Mutating a minibinder against the ATP synthase epsilon chain

The surface this binder covers is mostly beta strand, a hydrophobic patch with charged side chains around its rim. It belongs to the ATP synthase epsilon chain from Candidatus Levybacteria, and the binder is a helical miniprotein of 63 residues. Every structure and binding outcome here is computed rather than measured.

Target sequence, possibly a single domain: MKLNLKVVTPVKMILSDEIDELTLPTTSGEISVLPNHIDLLTKVSPGEMVIKKGGKIENFAITGGFLEISNNNATLLADYVIRATDIEVAKAKEAKERAEKKLSEKQGNKDFVVAQAELRKALLELKVANRRRVTS

Starting binder: ESVEEIMIRIFKKAKKEPIEFQIDAGKFGKKNGLTPHLERYLKHIEEIDPELAEKVKKILENQ

This is the structural model for those sequences.
């Protein structure tokens, strides 16, 4: 039995596939979704998403969004998602350094919040990319 | 089904959720430049609960 998964951002569809298991962080904790899961609408927290299909594991970094489950269809609407193997470590490191510089400068509250989000995204990407390199 | 149809469906379902979830959906829309979808989302809330809609609008304006 397979779960139908769609992963989309506001710009495009990232993935549409039949999978065995989806694991991702939510505001209520990490959840694992198997085929025929009950209906659910939940907010996704920043973190690592794991997809299992046929004994293979794929890892993604996600920065948030919403997960909808209905009739054996899981739909993730994410604001940012990237496959671990596609993360460009040099760019993620540059993004980290830019965010750290912005945070060290005195700025308005909105600019500070944006810089914090940028830092968290960069740190997440570096973590996910490093885990992939160590374990593969 | 298109990305736009998926977003509309999720935003419609979100309006049945607690206010914190509804605020998060609005923030997602604003963060990603989804003004037409956000306007439709707020209009749907206003039809159900005008006081809630105004509260959500104020929170989103202060971001």
């Amino acid at each position: 039995m397979k779960l139908n998964l769609k992963v989309v951002t506001p710009v495009k569809m990232i993935l549409s596939d039949e999978i065995d298991e989806l694991t991702l962080p939510t505001t209520s904790g990490e959840i694992s979704v198997l085929p025929n899961h009950i209906d659910l609408l939940t907010k996704v927290s920043p973190g690592e998403m794991v997809i299992k299909k046929g004994g293979k594991i794929e890892n993604f970094a996600i920065t948030g969004g919403f997960l909808e489950i209905s009739n054996n269809n899981a739909t993730l609407l994410a604001d940012y998602v990237i496959r671990a193997t596609d993360i460009e470590v040099a760019k993620a490191k540059e993004a980290k350094e830019r965010a750290e510089k912005k945070l060290s400068e005195k700025q308005g509250n909105k600019d500070f919040v944006v810089a914090q989000a940028e830092l968290r995204k960069a740190l997440l990407e570096l973590k996910v990319a490093n885990r992939r390199r160590v374990t593969s | 089904e298109s990305v736009e149809e998926i977003m509309i469906r999720i935003f419609k379902k979100a309006k049945k959720e607690p206010i914190e979830f509804q605020i998060d959906a609005g923030k997602f829309g604003k963060k990603n430049g989804l003004t037409p979808h956000l306007e439709r989302y707020l209009k749907h809330i206003e039809e159900i609960d005008p006081e809630l809609a105004e509260k959500v609008k104020k929170i989103l304006e202060n971001q």

At the start, the binder's first helix lays Val3, Ile6, Met7 and Ile10 over a region that includes target Val8, Pro10 and Leu77. Its second helix sets Phe21 and Phe28 against target Phe66. Salt bridges reach target Lys43, Glu68 and Asp79. Each trial mutates the working design, meaning the best binder so far, and is compared with it. Mutations carry forward only when predicted binding improves.

Trial 1 makes Lys12→Glu/Leu34→Glu. Binder Lys12, in the first helix, has no lasting target contact, while Leu34, in a loop, rests on target Pro10. Predicted binding is weakened relative to the working design. The variant cannot be placed reliably on the target. Putting a charge against the nonpolar proline ring may be costly, but the two mutations are not tested separately.

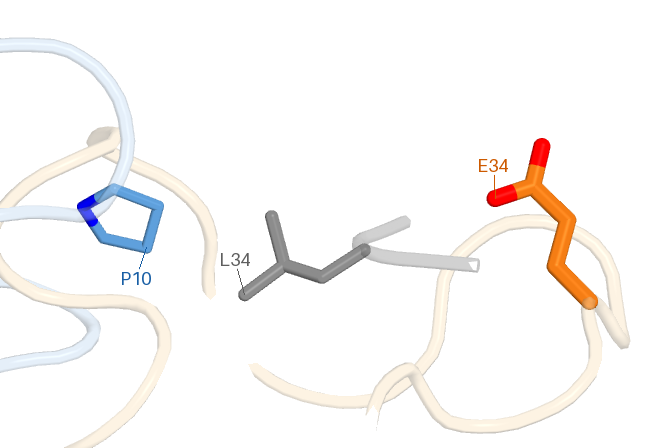
Leu34→Glu near target Pro10, with the variant overlaid on the earlier pose, the old side chain gray, the new one orange and target residues blue. These views use one predicted model apiece and draw its polar contacts as dashes; the description keeps to bonds found in a majority of the models.

Trial 2 makes Met7→Val/Phe28→Ser/Leu34→Val. All three original residues touch target Pro10. Met7 and Phe28 share target Leu77, and Phe28 also covers target Gly65, Phe66, Ala78 and Asp79. This combination tends to leave predicted binding alone. Val7 retains Leu77, while Ser28 and Val34 lose contact. The binder shifts, bringing its His37 and Leu38 onto target Phe66, which may compensate for the lost packing.

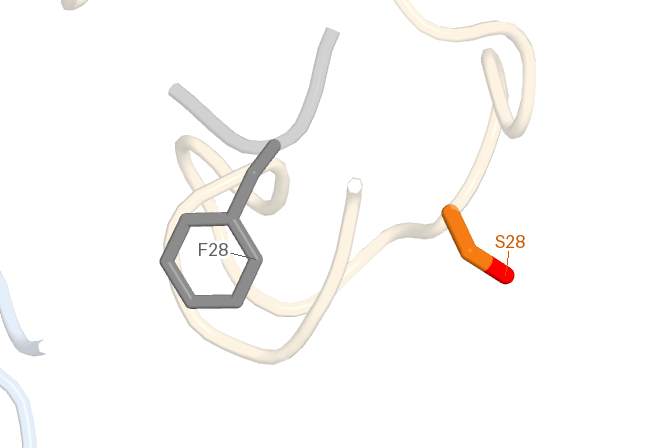
Phe28→Ser, with the old binder overlaid on the new pose and no target residue near enough to draw.

Trial 3 makes Lys15→Leu/Thr35→Lys/Ile48→Lys, at positions in the first and third helices that have no persistent target contact. In terms of predicted binding, this is an improvement, and it becomes the working design. The new side chains also stay off the target, so contacts do not explain the gain.

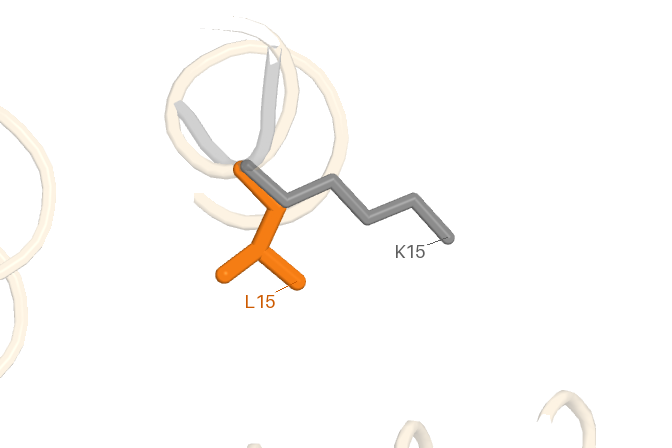
Lys15→Leu, with no target residue near enough to draw.

Trial 4 makes Phe21→Ala, removing a second-helix ring that lies against target Leu41, Thr42 and Phe66. As a variant of the working design, this is a weaker predicted binder. Ala21 makes no lasting contact, the binder moves, and its Asp24 loses the salt bridge to target Lys43. A methyl group is probably too small to hold this part of the helix in place.

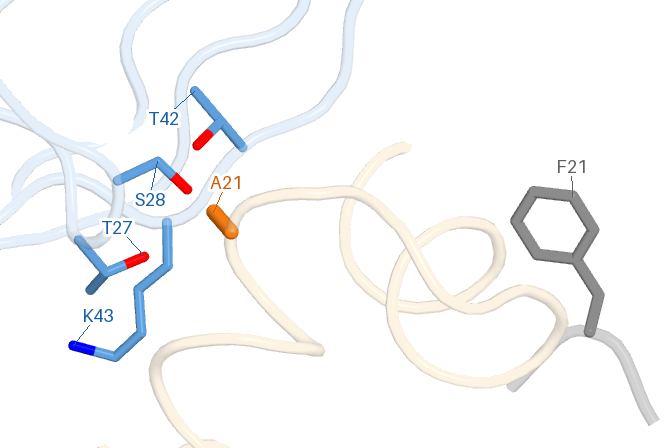
Phe21→Ala with target Thr27, Ser28, Thr42 and Lys43, the old binder overlaid on the new pose.

Trial 5 makes Arg9→Glu/Phe21→Tyr. Arg9, in the first helix, forms a salt bridge with target Glu68, and Phe21 sits against target Leu41, Thr42 and Phe66. Applied to the working design, the pair strongly disfavors predicted binding. No dependable complex emerges. Glu9 could repel Glu68, and the tyrosine hydroxyl could be hard to bury, so either or both may be responsible.

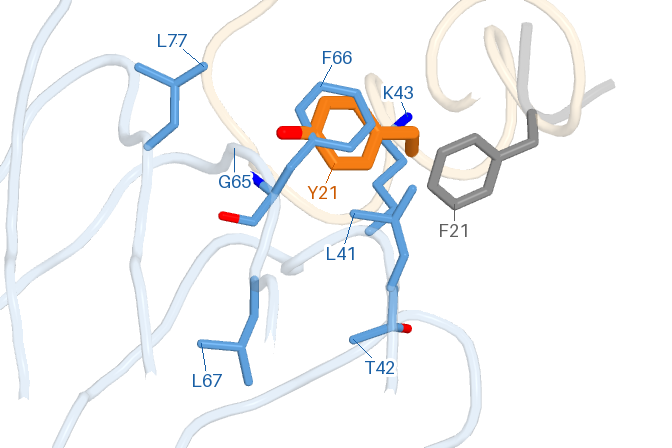
Phe21→Tyr overlaid on the earlier pose, among target residues including Leu41, Thr42, Lys43 and Phe66.

Trial 6 makes Arg9→Ile/Asp24→Tyr. Arg9 pairs with target Glu68, and Asp24, in the second helix, with target Lys43. Modelled binding is greatly weakened relative to the working design. The binder's placement becomes uncertain, plausibly because both of its contacting helices give up a charge that helps align them.

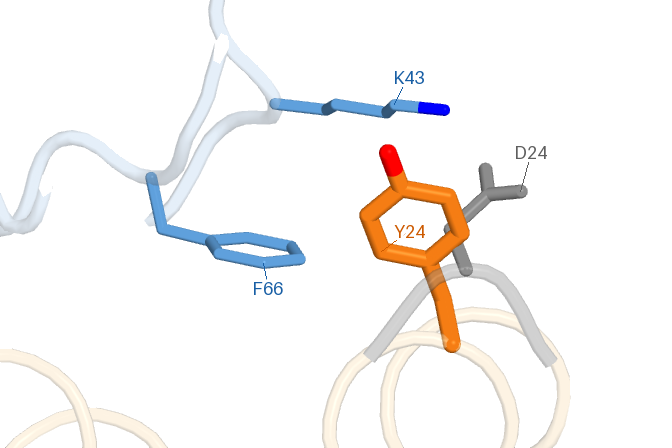
Asp24→Tyr overlaid on the earlier pose, with target Lys43 and Phe66.

For trial 7, consider Phe21→Leu, which replaces the ring touching target Leu41, Thr42 and Phe66. It tends to leave computed binding alone, so phenylalanine stays. Leu21 contacts target Leu41, Lys43 and Phe66, and binder Asp24 now meets Phe66 too. Set beside the alanine result, this suggests that the site needs hydrophobic bulk, which need not be aromatic.

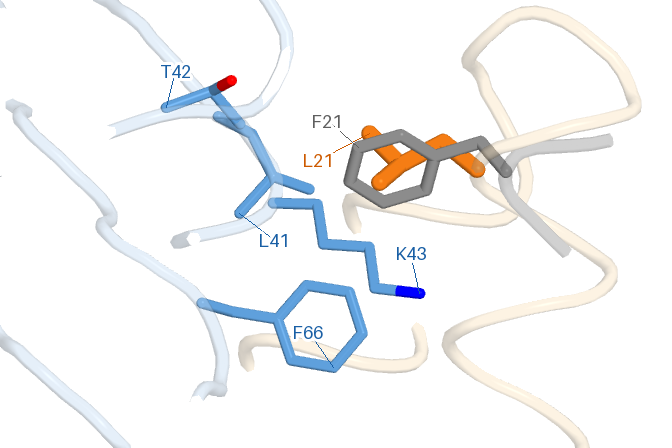
Phe21→Leu with target Leu41, Thr42, Lys43 and Phe66.

Trial 8 makes Ala14→Lys, at a first-helix position that only grazes target Leu41. In terms of predicted binding, this is a large step backward from the working design. There is no trustworthy bound structure to inspect, but a long, charged side chain may fit poorly next to that leucine.

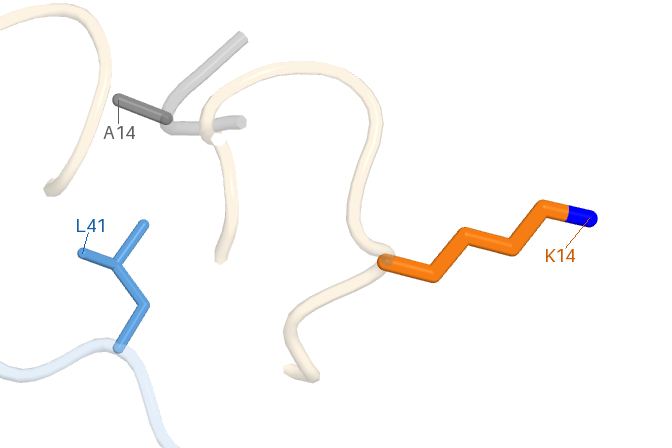
Ala14→Lys overlaid on the earlier pose, beside target Leu41.

Trial 9 makes Lys13→Arg/Phe28→Tyr. Lys13, in the first helix, pairs with target Glu68, while Phe28 spans the patch around target Pro10, Phe66 and Leu77. The variant is predicted to be about as effective a binder as the working design, and is not kept. Arg13 preserves the salt bridge and reaches target Leu41. Tyr28 keeps much of the ring's packing and hydrogen bonds to the backbone of target Ala78. Both seem to conserve the chemistry that matters.

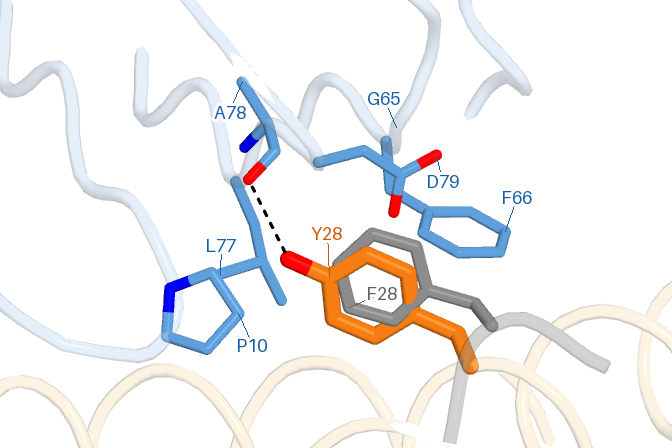
Phe28→Tyr with target Pro10, Gly65, Phe66, Leu77, Ala78 and Asp79.

Trial 10 makes Asp24→Thr/Phe28→Tyr/Lys31→Phe along the second helix. Asp24 and Lys31 pair with target Lys43 and Asp79, flanking Phe28 on the hydrophobic patch. Applied to the working design, these mutations heavily disfavor modelled binding. The binder shifts, Thr24 only brushes Lys43, and Tyr28 and Phe31 lose their hold. Since Tyr28 is tolerated in trial 9, the missing salt bridges are the likelier cause.

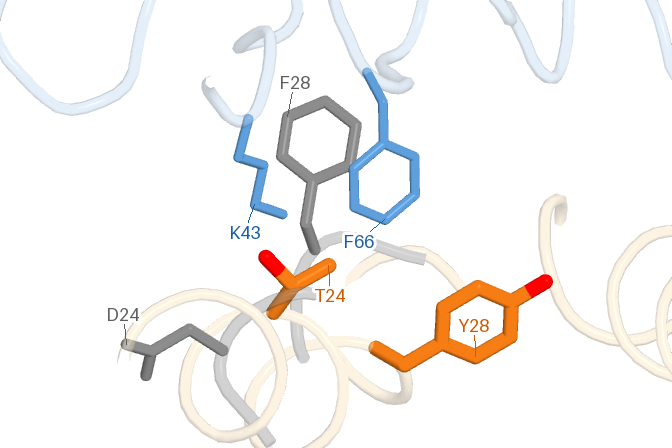
Phe28→Tyr and Asp24→Thr with target Lys43 and Phe66, the old binder overlaid on the new pose.

Trial 11 makes Ile6→Leu/Glu17→Val. Ile6, in the first helix, rests on target Val8, and the loop residue Glu17 skims target Leu41. Predicted binding is sharply weakened relative to the working design. The variant has no reliable placement, so its contacts cannot explain the loss or assign it to either mutation.

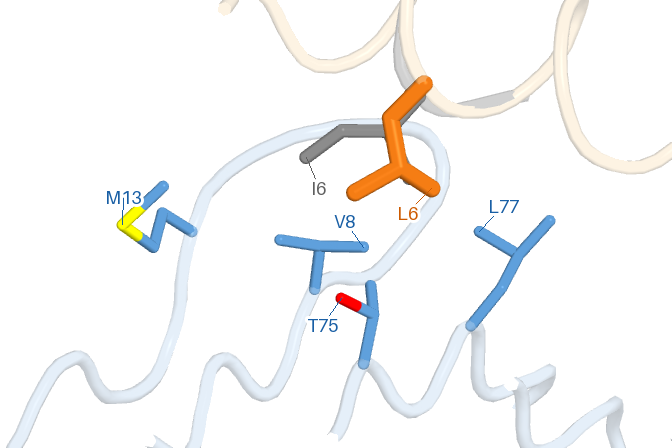
Ile6→Leu with target Val8, Met13, Thr75 and Leu77.

For trial 12, consider Lys13→Gln/Phe21→Asp, which changes a charged partner of target Glu68 and the ring on target Leu41, Thr42 and Phe66. It tends to worsen predicted binding. Gln13 still touches Glu68 but cannot form a salt bridge, Asp21 loses contact, and the binder shifts. The resemblance to trial 4 suggests that lost hydrophobic bulk at position 21 contributes.

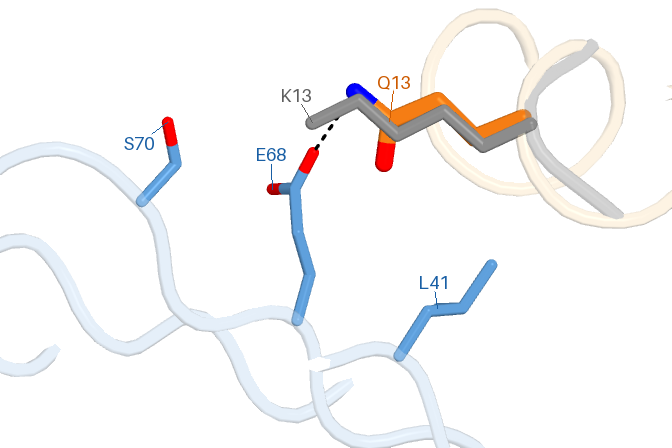
Lys13→Gln with target Leu41, Glu68 and Ser70.

Trial 13 makes Met7→Gln/Phe28→Met/Lys31→Arg. Met7 and Phe28 share target Pro10 and Leu77, and Lys31 pairs with target Asp79. In terms of computed binding, this is a step backward. Gln7 adds a hydrogen bond to the Pro10 backbone and Arg31 keeps the salt bridge, but Met28 misses target Gly65 and Ala78. A flexible chain may cover this patch less well than a ring, though that mutation is not isolated.

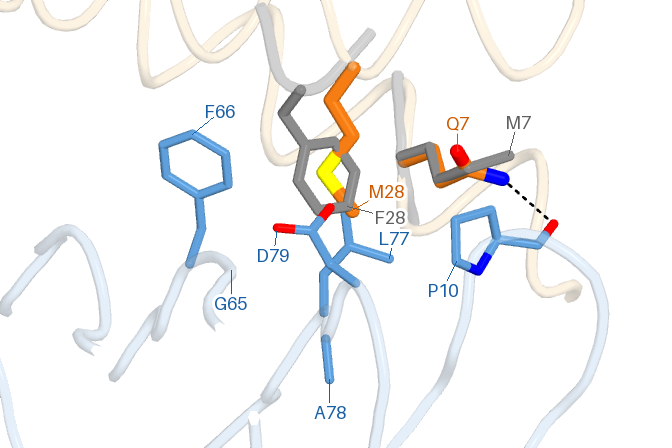
Phe28→Met and Met7→Gln among target residues including Pro10, Phe66, Leu77 and Asp79.

Trial 14 makes Ile6→Leu/Asp24→Glu/Ala25→Gly. Ile6 touches target Val8, Asp24 pairs with target Lys43, and Ala25 lightly meets target Phe66. This variant is expected to be a weaker binder than the working design. Leu6 adds contacts with target Lys6 and Thr75, but the binder moves, Glu24 lacks the salt bridge and Phe21 leaves its site. The longer acid may not fit, or glycine may loosen the second helix.

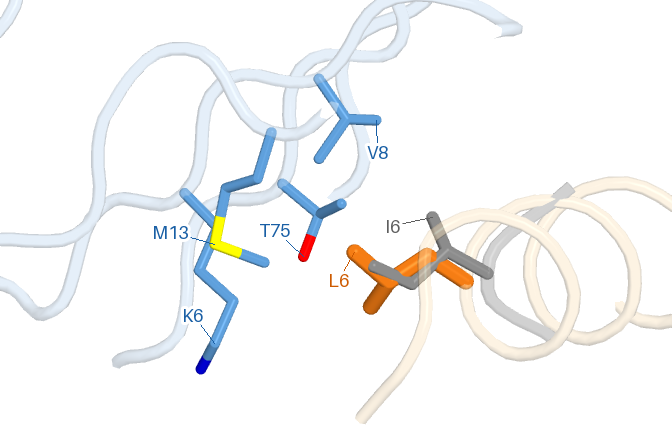
Ile6→Leu with target Lys6, Val8, Met13 and Thr75.

Trial 15 makes Ala14→Val, at the position that grazes target Leu41. Applied to the working design, it favors predicted binding and is carried forward. Val14 still touches Leu41 only lightly, but binder Glu17 now settles against that leucine. Given the lysine result, a modest nonpolar addition seems to suit this edge, perhaps by positioning the neighboring loop.

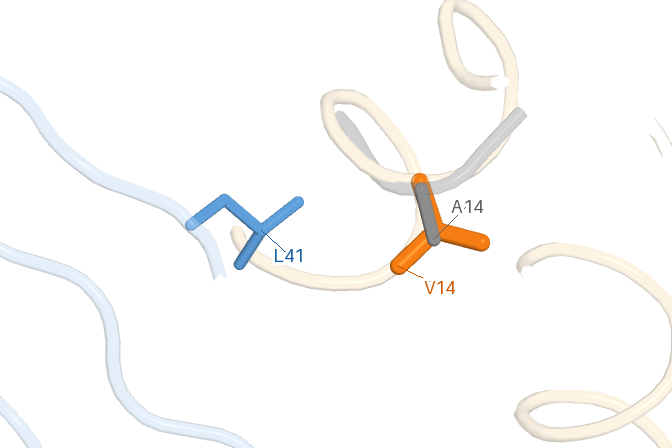
Ala14→Val beside target Leu41.

Trial 16 makes Glu5→Gln/Met7→Lys in the first helix. Glu5 has no regular target contact, and Met7 lies on target Pro10 and Leu77. Predicted binding is greatly weakened relative to the working design. Lys7 keeps both contacts and hydrogen bonds to the Pro10 backbone, while binder Ile6 gains target Thr75 and binder Val3 loses Pro10. These small changes do not readily explain so large a loss.

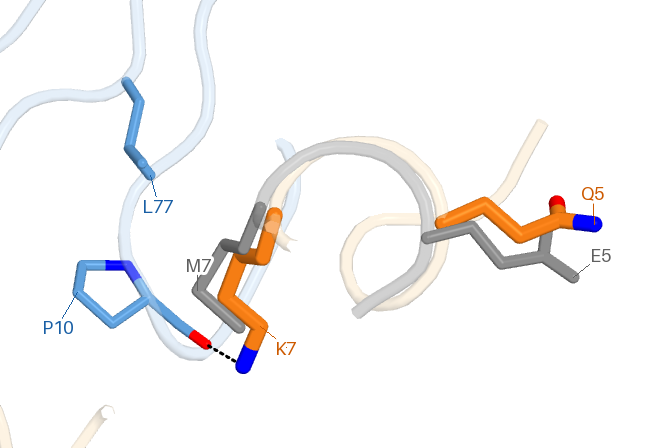
Met7→Lys and Glu5→Gln with target Pro10 and Leu77.

For trial 17, consider Met7→Lys/Gly29→Met. Met7 touches target Pro10 and Leu77, while Gly29, in the second helix, has no sustained target contact. The pair greatly improves predicted binding and joins the working design. Lys7 makes the same contacts as in trial 16, Met29 stays off the target, and binder Ile6 and Phe11 gain target Thr75 and Leu77, respectively. Because Lys7 appears in both a large loss and a large gain, its partner mutation evidently matters. Replacing glycine may steady the helix, but neither mutation is tested alone.

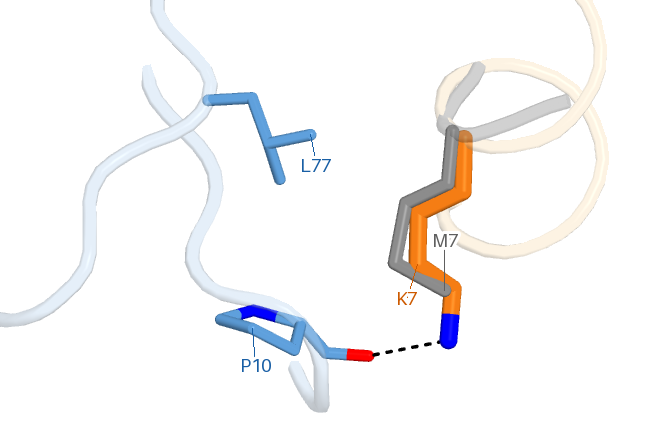
Met7→Lys with target Pro10 and Leu77.

The trial 17 design is the best overall, with far better predicted binding than the start and a confidently modelled interface. It carries Met7→Lys/Ala14→Val/Lys15→Leu/Gly29→Met/Thr35→Lys/Ile48→Lys.

Final binder: ESVEEIKIRIFKKVLKEPIEFQIDAGKFMKKNGLKPHLERYLKHIEEKDPELAEKVKKILENQ

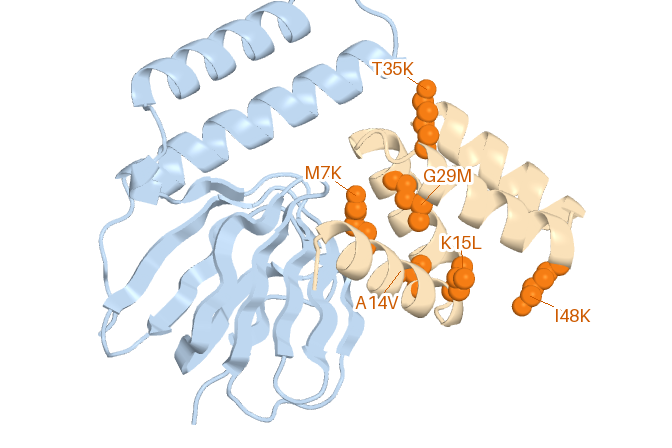
The final complex, with the target pale blue, the binder pale orange and side chains that differ from the start shown as orange spheres.

The predictions favor a binder that covers target Val8, Pro10, Leu41, Phe66 and Leu77 with nonpolar surface. In the best design, binder Val3, Ile6, Ile10, Phe11, Phe21, Phe28 and Leu34 supply much of it, alongside Lys7, which also bonds to the target backbone. Position 21 does best with a bulky hydrophobe, either phenylalanine or leucine. Position 28 suits an aromatic ring, although one shifted variant manages without it. At the rim, the predictions favor positive binder residues at 9 and 13 facing target Glu68, aspartate at 24 facing target Lys43, and a positive residue at 31 facing target Asp79.

They also favor valine at binder position 14, and their gains often include mutations away from direct contact. They disfavor a small or acidic residue at 21, lysine at 14, and combinations that remove or reverse the rim charges.